The binder, an antibody Fv, covers a patch of a VRR-NUC domain-containing protein where the target's C-terminal tail and a neighbouring loop present aromatic side chains flanked by lysines. All structures and binding outcomes here are computed predictions, not measurements.

Target: MRHLEDNLQKSIIKYWDLKYPKWKKRLACVPNGGKRNAIEAAKFKQMGVRAGFPDLILLIPNKFYPFCGIELKIKTGRQSEHQKEYQKEFESIGAKYVVVRSLDEFIKVVNDYLKYV

Starting design: VH: QVQLVQSGGEVKKPGASVKVSCKASGYTISDYPISWVRQAPGQGLEWMGWIYGDIRKTNYEQKFQGRVTMTTDTSTGTAYMELRSLTSDDTAVYYCARDHHDEETGITILAMGVWGQGTTVTVSS VL: DIQLTQSPDSLAVSLGERATINCKSSQSLLNSLLEKDELAWYQQKPGQPPKLLIYWASKRASGVPDRFSGSGSGTDFTLTISSLQAEDVAVYYCQQYKSPNLTFGGGTKVDIK

Modelled complex:
């Protein structure tokens, strides 16, 4: 359900802002989800919203990756074909791409990523 | 106790290859990058590259690209460095080394906190 | 690549006196995310592998005597041995890890005068 994914994203942003206040601007949302009528969808596509782009971008380089894309999924959610294509795009330029299904998974991914800042 | 134990010294002819092993104990070898550093007689330290098994990345110094291959075998906990097309300029002691982990911050750095004992490779005709 | 230049190439110091070794980097070693300089110092005695002394420019590794101190920032760094002991006769190297392409300085040999 979209509301469950939105709640996960809100909890991730709240955690990030509290834990890493000096790096608040380094984690940002890309508004590529949500319910839209056909007119709004056409407008956003013309403005460069790309199907499958990750929900969050972590703009912190570590020693191995220039940045990390974070795709949010709830329990049984799977990557779309567009999301799989974007995973390949990220990895082709050496960037990290992860799928996160809970706040606990986000915390683990970020702790591992920031180990080698 | 984290420990790195290397294979014994070798004598090689120009044009041959050498493969040095580095057996890790006290940790899982793929969890940290392993650097290879060499030292020619009377000379300084020269970084050759590192391998990070967990993310399957290698990074070789430009001078060695095309001549060096670094691998890990997680089942035996062993890292390997193979250097091909040897010349007398490759005569050196070869060290493996693991990244240092700072317990206070939980950050690991690409400085080398644990070193193997070294493997002497002599290339002579 | 980041170049490191050590000076002097060698020095002789009387027991109990101060030894000072410099390392200059071709680029800033400051990691702005950590607010730490990514410079390490190693000690190497004859026939032994190097031993990590200092990292983050000034933090002593565990078990390193407090007579060893590191200082400096950006491009200019110093290793100081405040009161040289006989067991401190060695070659000392700086190393940067700001880049994943690691480099060492040329080394400084420290002897007893």
């Amino acid at each position: 359900m979209r509301h469950l994914e939105d709640n996960l994203q809100k909890s991730i942003i709240k955690y990030w802002d509290l834990k890493y206040p000096k790096w608040k601007k380094r984690l940002a949302c890309v508004p590529n989800g949500g319910k839209r009528n056909a007119i709004e969808a056409a407008k956003f596509k013309q403005m460069g919203v790309r199907a499958g782009f990750p929900d969050l971008i972590l703009l912190i380089p570590n020693k191995f990756y220039p940045f990390c894309g974070i795709e949010l999924k709830i329990k049984t959610g799977r990557q779309s074909e567009h999301q799989k294509e974007y995973q390949k795009e990220f990895e082709s330029i050496g960037a990290k791409y992860v799928v996160v299904r809970s706040l606990d998974e986000f915390i683990k991914v970020v702790n591992d990523y920031l180990k080698y800042v | 106790q984290v420990q790195l134990v290397q294979s014994g010294g070798e004598v090689k002819k120009p044009g041959a290859s050498v493969k040095v092993s580095c057996k890790a104990s006290g940790y899982t070898i793929s969890d940290y990058p392993i650097s290879w550093v060499r030292q020619a007689p009377g000379q300084g330290l020269e970084w050759m590259g590192w391998i990070y098994g967990d993310i399957r990345k290698t990074n070789y110094e430009q001078k060695f690209q095309g001549r060096v291959t670094m691998t890990t075998d997680t089942s035996t906990g062993t890292a390997y460095m193979e250097l091909r097309s040897l010349t007398s300029d490759d005569t050196a002691v070869y060290y493996c080394a693991r990244d240092h982990h700072d317990e206070e911050t939980g950050i690991t750095i690409l400085a080398m906190g644990v070193w193997g004992q070294g493997t002497t490779v002599t290339v002579s005709s | 690549d980041i170049q490191l230049t050590q000076s002097p190439d060698s020095l002789a110091v009387s027991l109990g006196e101060r030894a000072t070794i410099n390392c200059k980097s071709s680029q800033s070693l400051l990691n702005s995310l950590l607010e730490k300089d990514e410079l390490a110092w190693y000690q190497q005695k004859p026939g032994q592998p190097p031993k990590l002394l200092i990292y983050w420019a000034s933090k002593r590794a565990s078990g390193v005597p407090d007579r060893f101190s590191g200082s400096g920032s950006g491009t200019d760094f110093t290793l100081t041995i405040s009161s040289l002991q006989a067991e401190d006769v060695a070659v000392y190297y700086c190393q940067q890890y700001k880049s994943p392409n690691l480099t060492f300085g040329g080394g400084t040999k420290v002897d007893i005068k």

Numbering is sequential along each chain and follows no antibody scheme. Binder residues are marked VH or VL; unmarked residues are the target's.

## Variant 1

VH Y52 lies against F64 and Y116, VH D99 grazes Y116, VH I107 grazes L114 and K115, and the VL Y97 backbone hydrogen-bonds to K63. Does binding rise with VH Y to F at position 52, D to Y at 99 and I to E at 107, plus VL Y to L at 97?

Prediction: It doesn't; binding is about flat, and the starting design stays. VH F52 keeps both aromatic contacts, suggesting they need no hydroxyl. VH L110 gains contact with Y116, while VH T108 loses its backbone bond to K115.

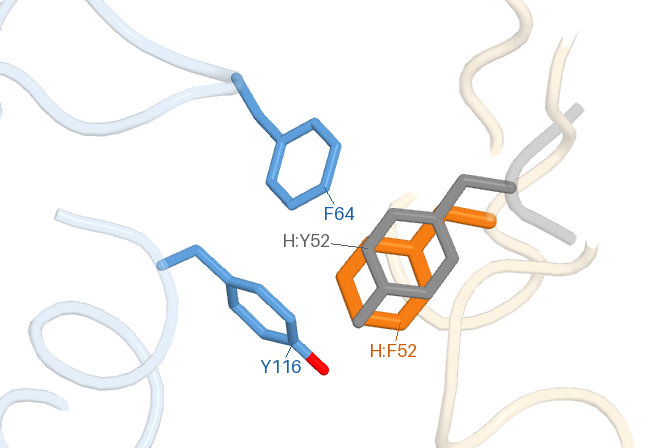
VH Y to F at position 52 near F64 and Y116, with the old side chain gray, the new one orange and target residues blue. Here and below, any dashes link polar atoms that lie close in one sampled model; the description keeps to bonds found in a majority of the models.

## Variant 2

VL L33 nestles against W23, P61 and V117. Is VL L to H at position 33 a downgrade?

Prediction: Yes, a downgrade. Histidine keeps only V117, and VL Y97 loses its bond to K63. The polar ring probably fits this largely hydrophobic spot less well than leucine.

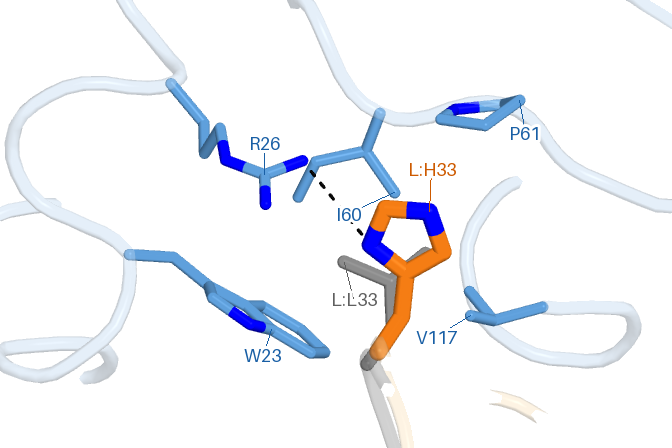
VL L to H at position 33, with W23, P61 and V117.

## Variant 3

VH D99 grazes Y116, and VL L34 rests on V117. Would you expect VH D to E at position 99 with VL L to I at 34 to loosen the hold?

Prediction: No, the hold is about unchanged, and neither mutation is kept. VL I34 still meets V117, as a similar hydrophobe might, while VH E99 finds no lasting partner. Two backbone bonds to K63 disappear at no evident cost.

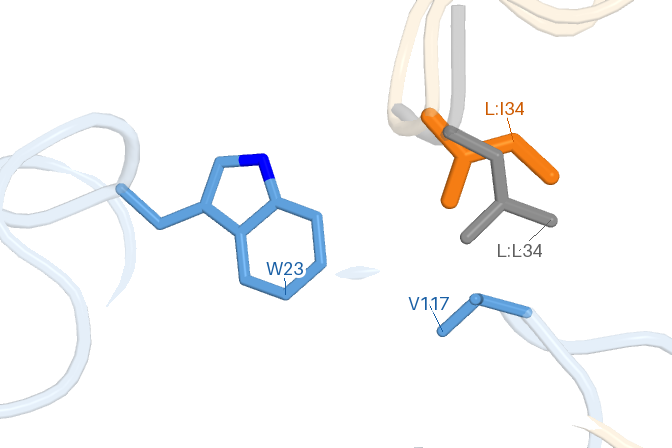
VL L to I at position 34, with W23 and V117.

## Variant 4

VH P33 sits against F64 and Y116; VH I109 has no stable contact. Is VH P to I at position 33 with I to T at 109 affinity-enhancing, affinity-reducing or neutral?

Prediction: Affinity-enhancing, and both mutations carry forward. VH I33 keeps both contacts and adds a backbone hydrogen bond to Y116, plausibly using the amide hydrogen that proline lacks. VH T109 brushes Y116, and VH D99 and VH L110 settle against it. Neither mutation can be credited alone.

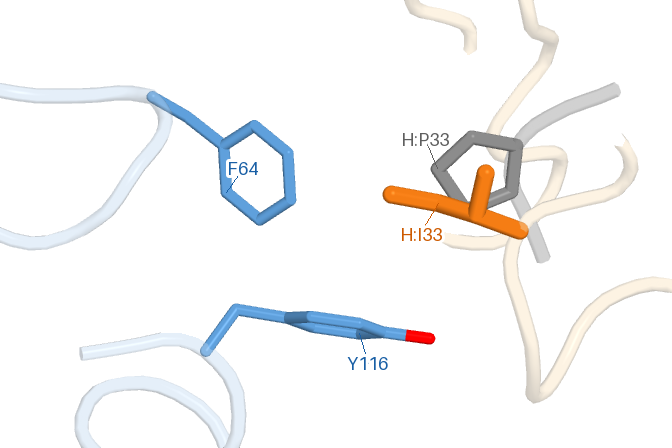
VH P to I at position 33, with F64 and Y116.

## Variant 5

VH Y32 touches K115, VH Y52 touches F64 and Y116, VH D99 now hydrogen-bonds to Y116, and VL L33 meets W23, P61 and V117. Does binding rise with VH Y to H at positions 32 and 52 and D to I at 99, plus VL L to F at 33?

Prediction: It doesn't; it falls. VH H52 gains a bond to Y116, and VL F33 trades V117 for R26 and I60. However, VH H32 and VH I99 disengage, and backbone bonds to K115 and Y116 vanish. These losses along the tail may outweigh the gains.

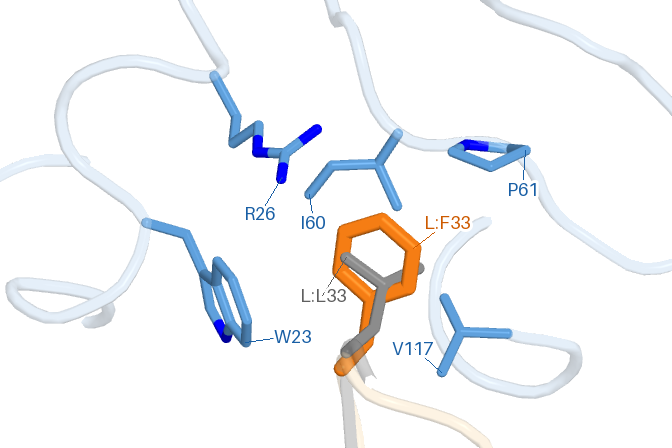
VL L to F at position 33, with W23, R26, I60, P61 and V117.

## Variant 6

VH I55 contacts F64 and Y65, and VH L110 contacts K63 and Y116. VL N31 hydrogen-bonds to the V117 backbone, and the VL K98 backbone to K63. Is it a downgrade to combine VH I to F at position 55 and L to Y at 110 with VL N to M at 31 and K to Y at 98?

Prediction: Yes, a large one. No reliable bound arrangement emerges, so contacts cannot explain it. Crowding by three new rings and loss of the asparagine's bond are possibilities.

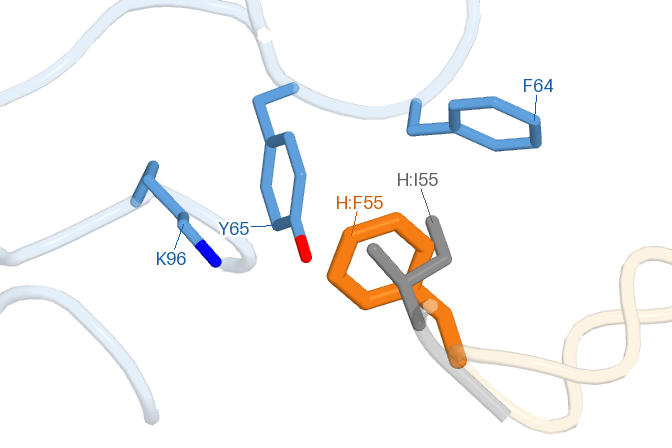
VH I to F at position 55, with F64, Y65 and K96.

## Variant 7

VH G106 has no regular partner, VH T108 lies along K115 and Y116, VH L110 spans K63 and Y116, and VL K98 bonds to K63. Would the hold loosen with VH G to D at position 106, T to V at 108 and L to R at 110, plus VL K to H at 98?

Prediction: No, it is much the same, and the best design so far stands. VH V108 preserves the backbone bond to K115, which apparently does not require threonine. VH R110 still meets Y116 but brings positive charge near K63, with no net penalty in this combination.

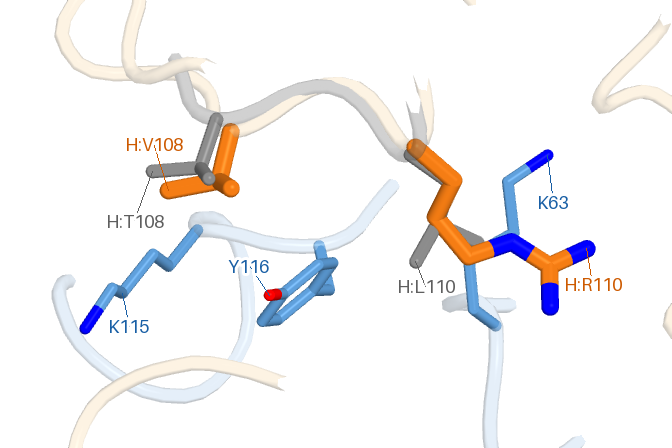
VH T to V at position 108 and L to R at 110, with K63, K115 and Y116.

## Variant 8

VH I33 and VH Y52 both contact F64 and Y116, while VL N31 and VL L34 hold V117. How would you classify VH I to F at position 33 and Y to M at 52, plus VL N to L at 31 and L to V at 34?

Prediction: Strongly affinity-reducing. The binder's placement is too uncertain to read contacts. As in variant 6, VL N31 loses its hydrogen-bonding amide, a suspect that neither variant isolates.

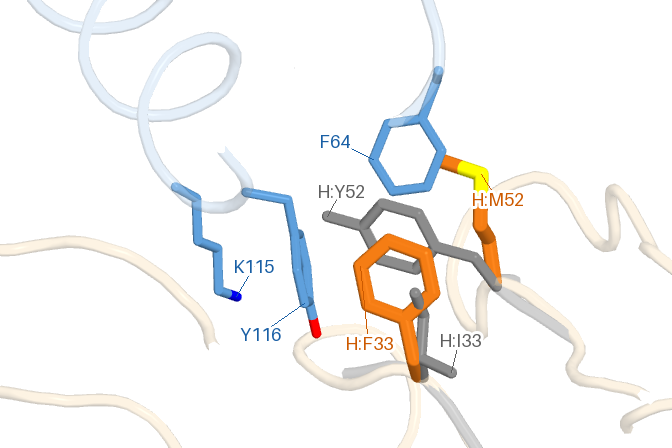
VH Y to M at position 52 and I to F at 33, overlaid on the earlier design's pose, with F64, K115 and Y116.

## Variant 9

VL L33 still lies against W23, P61 and V117. Does VL L to S at position 33 raise binding?

Prediction: It does, and serine is kept. Its backbone hydrogen-bonds to W23 and its side chain to R26, while VL L34 gains contact with W23. A small residue probably lets the loop approach closely enough for bonds that leucine, histidine and phenylalanine do not make.

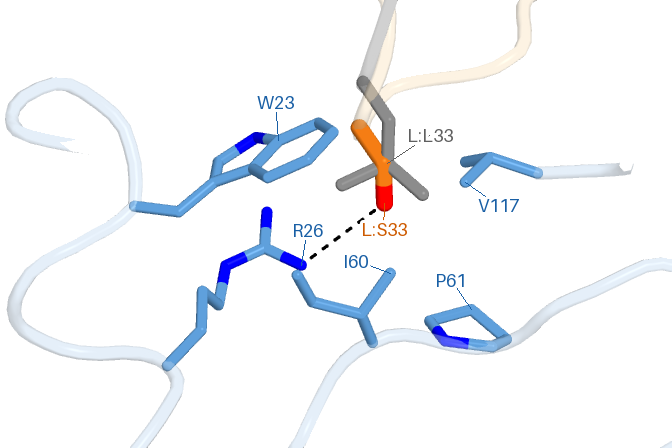
VL L to S at position 33, with W23, R26, P61 and V117.

## Variant 10

VH G53 and VL K36 lack stable contacts, VH T109 brushes Y116, and VL S33 bonds to W23 and R26. Should VH G to P at position 53 and T to Y at 109, plus VL S to L at 33 and K to E at 36, count as a downgrade?

Prediction: Yes. VL L33 touches P61 and V117 but forfeits serine's bonds, the other new residues find no partner, and VH T108 loses its bond to K115. Undoing variant 9 likely explains part of the decline.

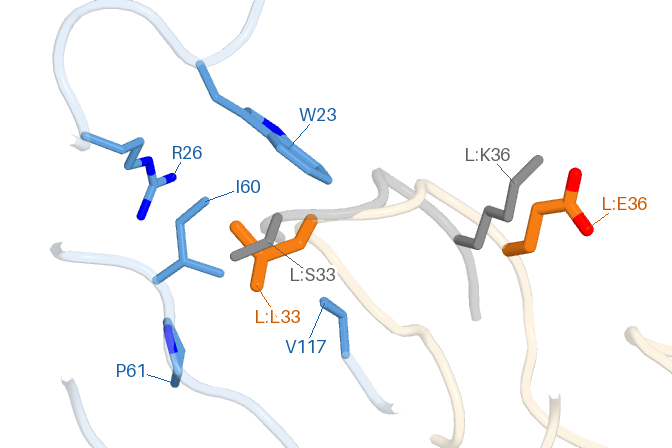
VL S to L at position 33 and K to E at 36, with W23, R26, P61 and V117.

## Variant 11

VH I55 touches F64, VH L110 spans K63 and Y116, VL S33 bonds to W23 and R26, and VL Y97 grazes K63. Would you expect a looser hold from VH I to R at position 55 and L to F at 110, plus VL S to T at 33 and Y to F at 97?

Prediction: Yes, it loosens. VH R55 leaves F64, though VH F110 reaches it. VL T33 rests on W23 and V117 without serine's bonds; its extra methyl may interfere, but the other mutations could share the blame.

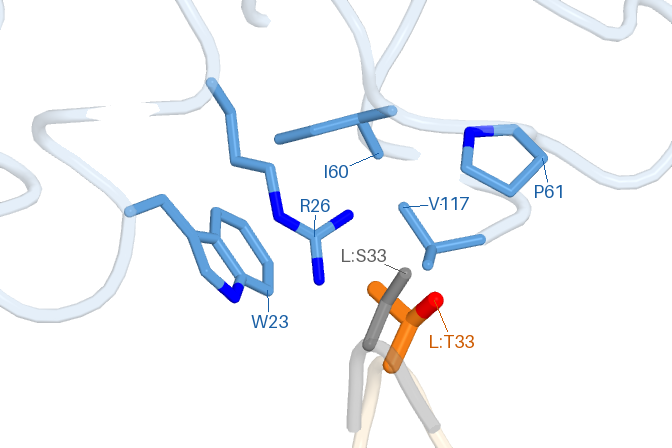
VL S to T at position 33, with W23, R26 and V117.

## Variant 12

The VH D31 backbone hydrogen-bonds to K115. Is VH D to Q at position 31 affinity-enhancing, affinity-reducing or neutral?

Prediction: Neutral, so aspartate stays. Glutamine makes the same backbone bond, which probably explains why the side chain matters little.

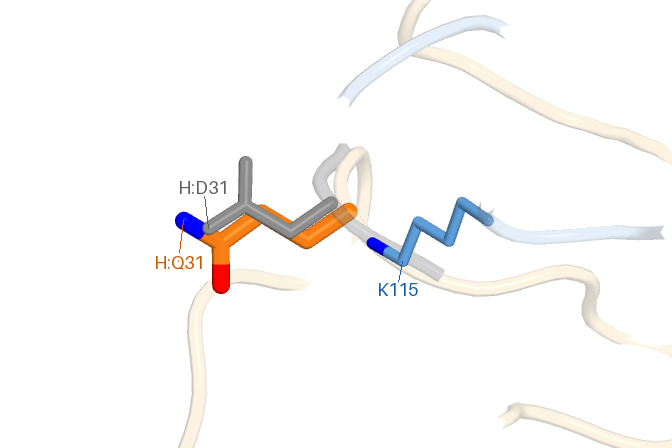
VH D to Q at position 31, with K115.

## Variant 13

VH Y32 contacts K115, VH Y52 contacts F64 and Y116, and VH I107 grazes K115. VH T108 touches Y116 and pairs backbones with K115. Does binding rise with VH Y to F at position 32, Y to P at 52, I to Q at 107 and T to K at 108?

Prediction: It does, and all four carry forward. VH Q107 hydrogen-bonds to the K115 backbone, while VH K108 lies along K115 and Y116 without the old backbone pairing. VH P52 keeps F64, VH F32 brushes Y116, and the unchanged VH R56 gains a salt bridge to D112. The new polar links may outweigh the lost contacts, though no single mutation can be credited.

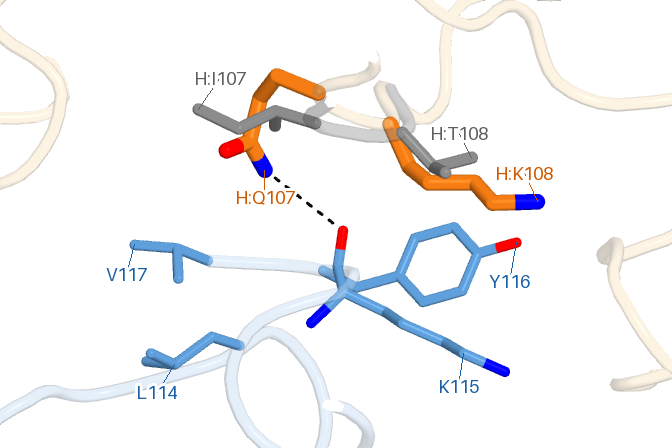
VH T to K at position 108 and I to Q at 107, with L114, K115, Y116 and V117.

## Variant 14

VH D54 has no lasting contact, and VL L34 rests on V117. Is VH D to N at position 54 with VL L to F at 34 a downgrade?

Prediction: Yes, a large one. VL F34 still meets V117 and VH N54 remains unengaged, so the contacts do not explain the drop.

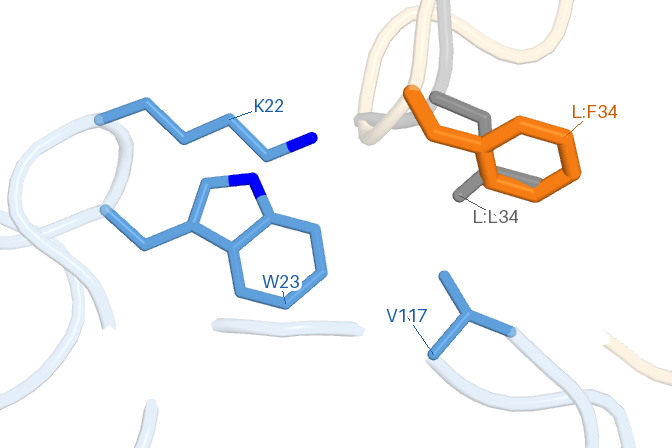
VL L to F at position 34, with K22, W23 and V117.

## Variant 15

VH L110 bridges K63 and Y116, and VL L34 covers V117. Would VH L to G at position 110 with VL L to E at 34 loosen the hold?

Prediction: Yes, sharply, leaving no dependable bound arrangement. Glycine removes a hydrophobic side chain, and glutamate would put charge beside nonpolar V117; either could be responsible.

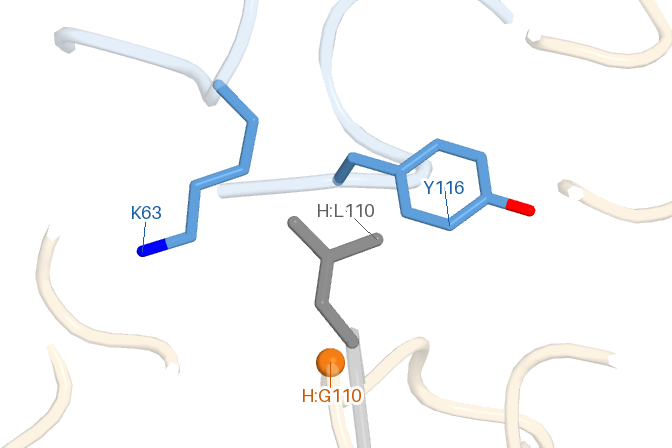
VH L to G at position 110, overlaid on the earlier design's pose, with K63 and Y116.

## What this target wants

The best design is variant 13, which includes the mutations of variants 4 and 9. It has a confidently modelled interface and is predicted to bind far better than the start.

Final design: VH: QVQLVQSGGEVKKPGASVKVSCKASGYTISDFIISWVRQAPGQGLEWMGWIPGDIRKTNYEQKFQGRVTMTTDTSTGTAYMELRSLTSDDTAVYYCARDHHDEETGQKTLAMGVWGQGTTVTVSS VL: DIQLTQSPDSLAVSLGERATINCKSSQSLLNSSLEKDELAWYQQKPGQPPKLLIYWASKRASGVPDRFSGSGSGTDFTLTISSLQAEDVAVYYCQQYKSPNLTFGGGTKVDIK

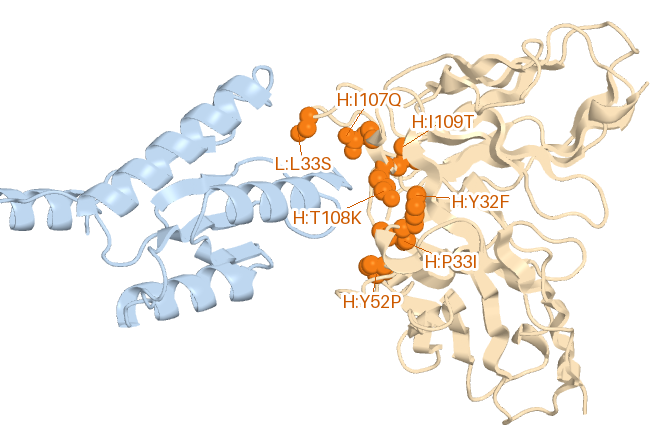
The final complex, with the target pale blue, the binder pale orange and side chains that differ from the start as orange spheres.

The predictions favor hydrophobic cover for F64 and Y116, supplied by VH I33, VH W50, VH P52 and VH L110, with hydrogen bonds to Y116 from VH D99 and the VH I33 backbone. Around this core they favor polar partners: small VL S33 for W23 and R26, the amides of VH Q107 and VL N31 for the tail's backbone, acidic VL E38 for K63 and basic VH R56 for D112. V117 appears suited to leucine or isoleucine at VL 34.

They disfavor residues larger than serine at VL 33. Replacing VL N31 with a hydrophobe, putting a ring or an acid at VL 34, and removing the VH L110 side chain also look risky, although each is tested only alongside other mutations.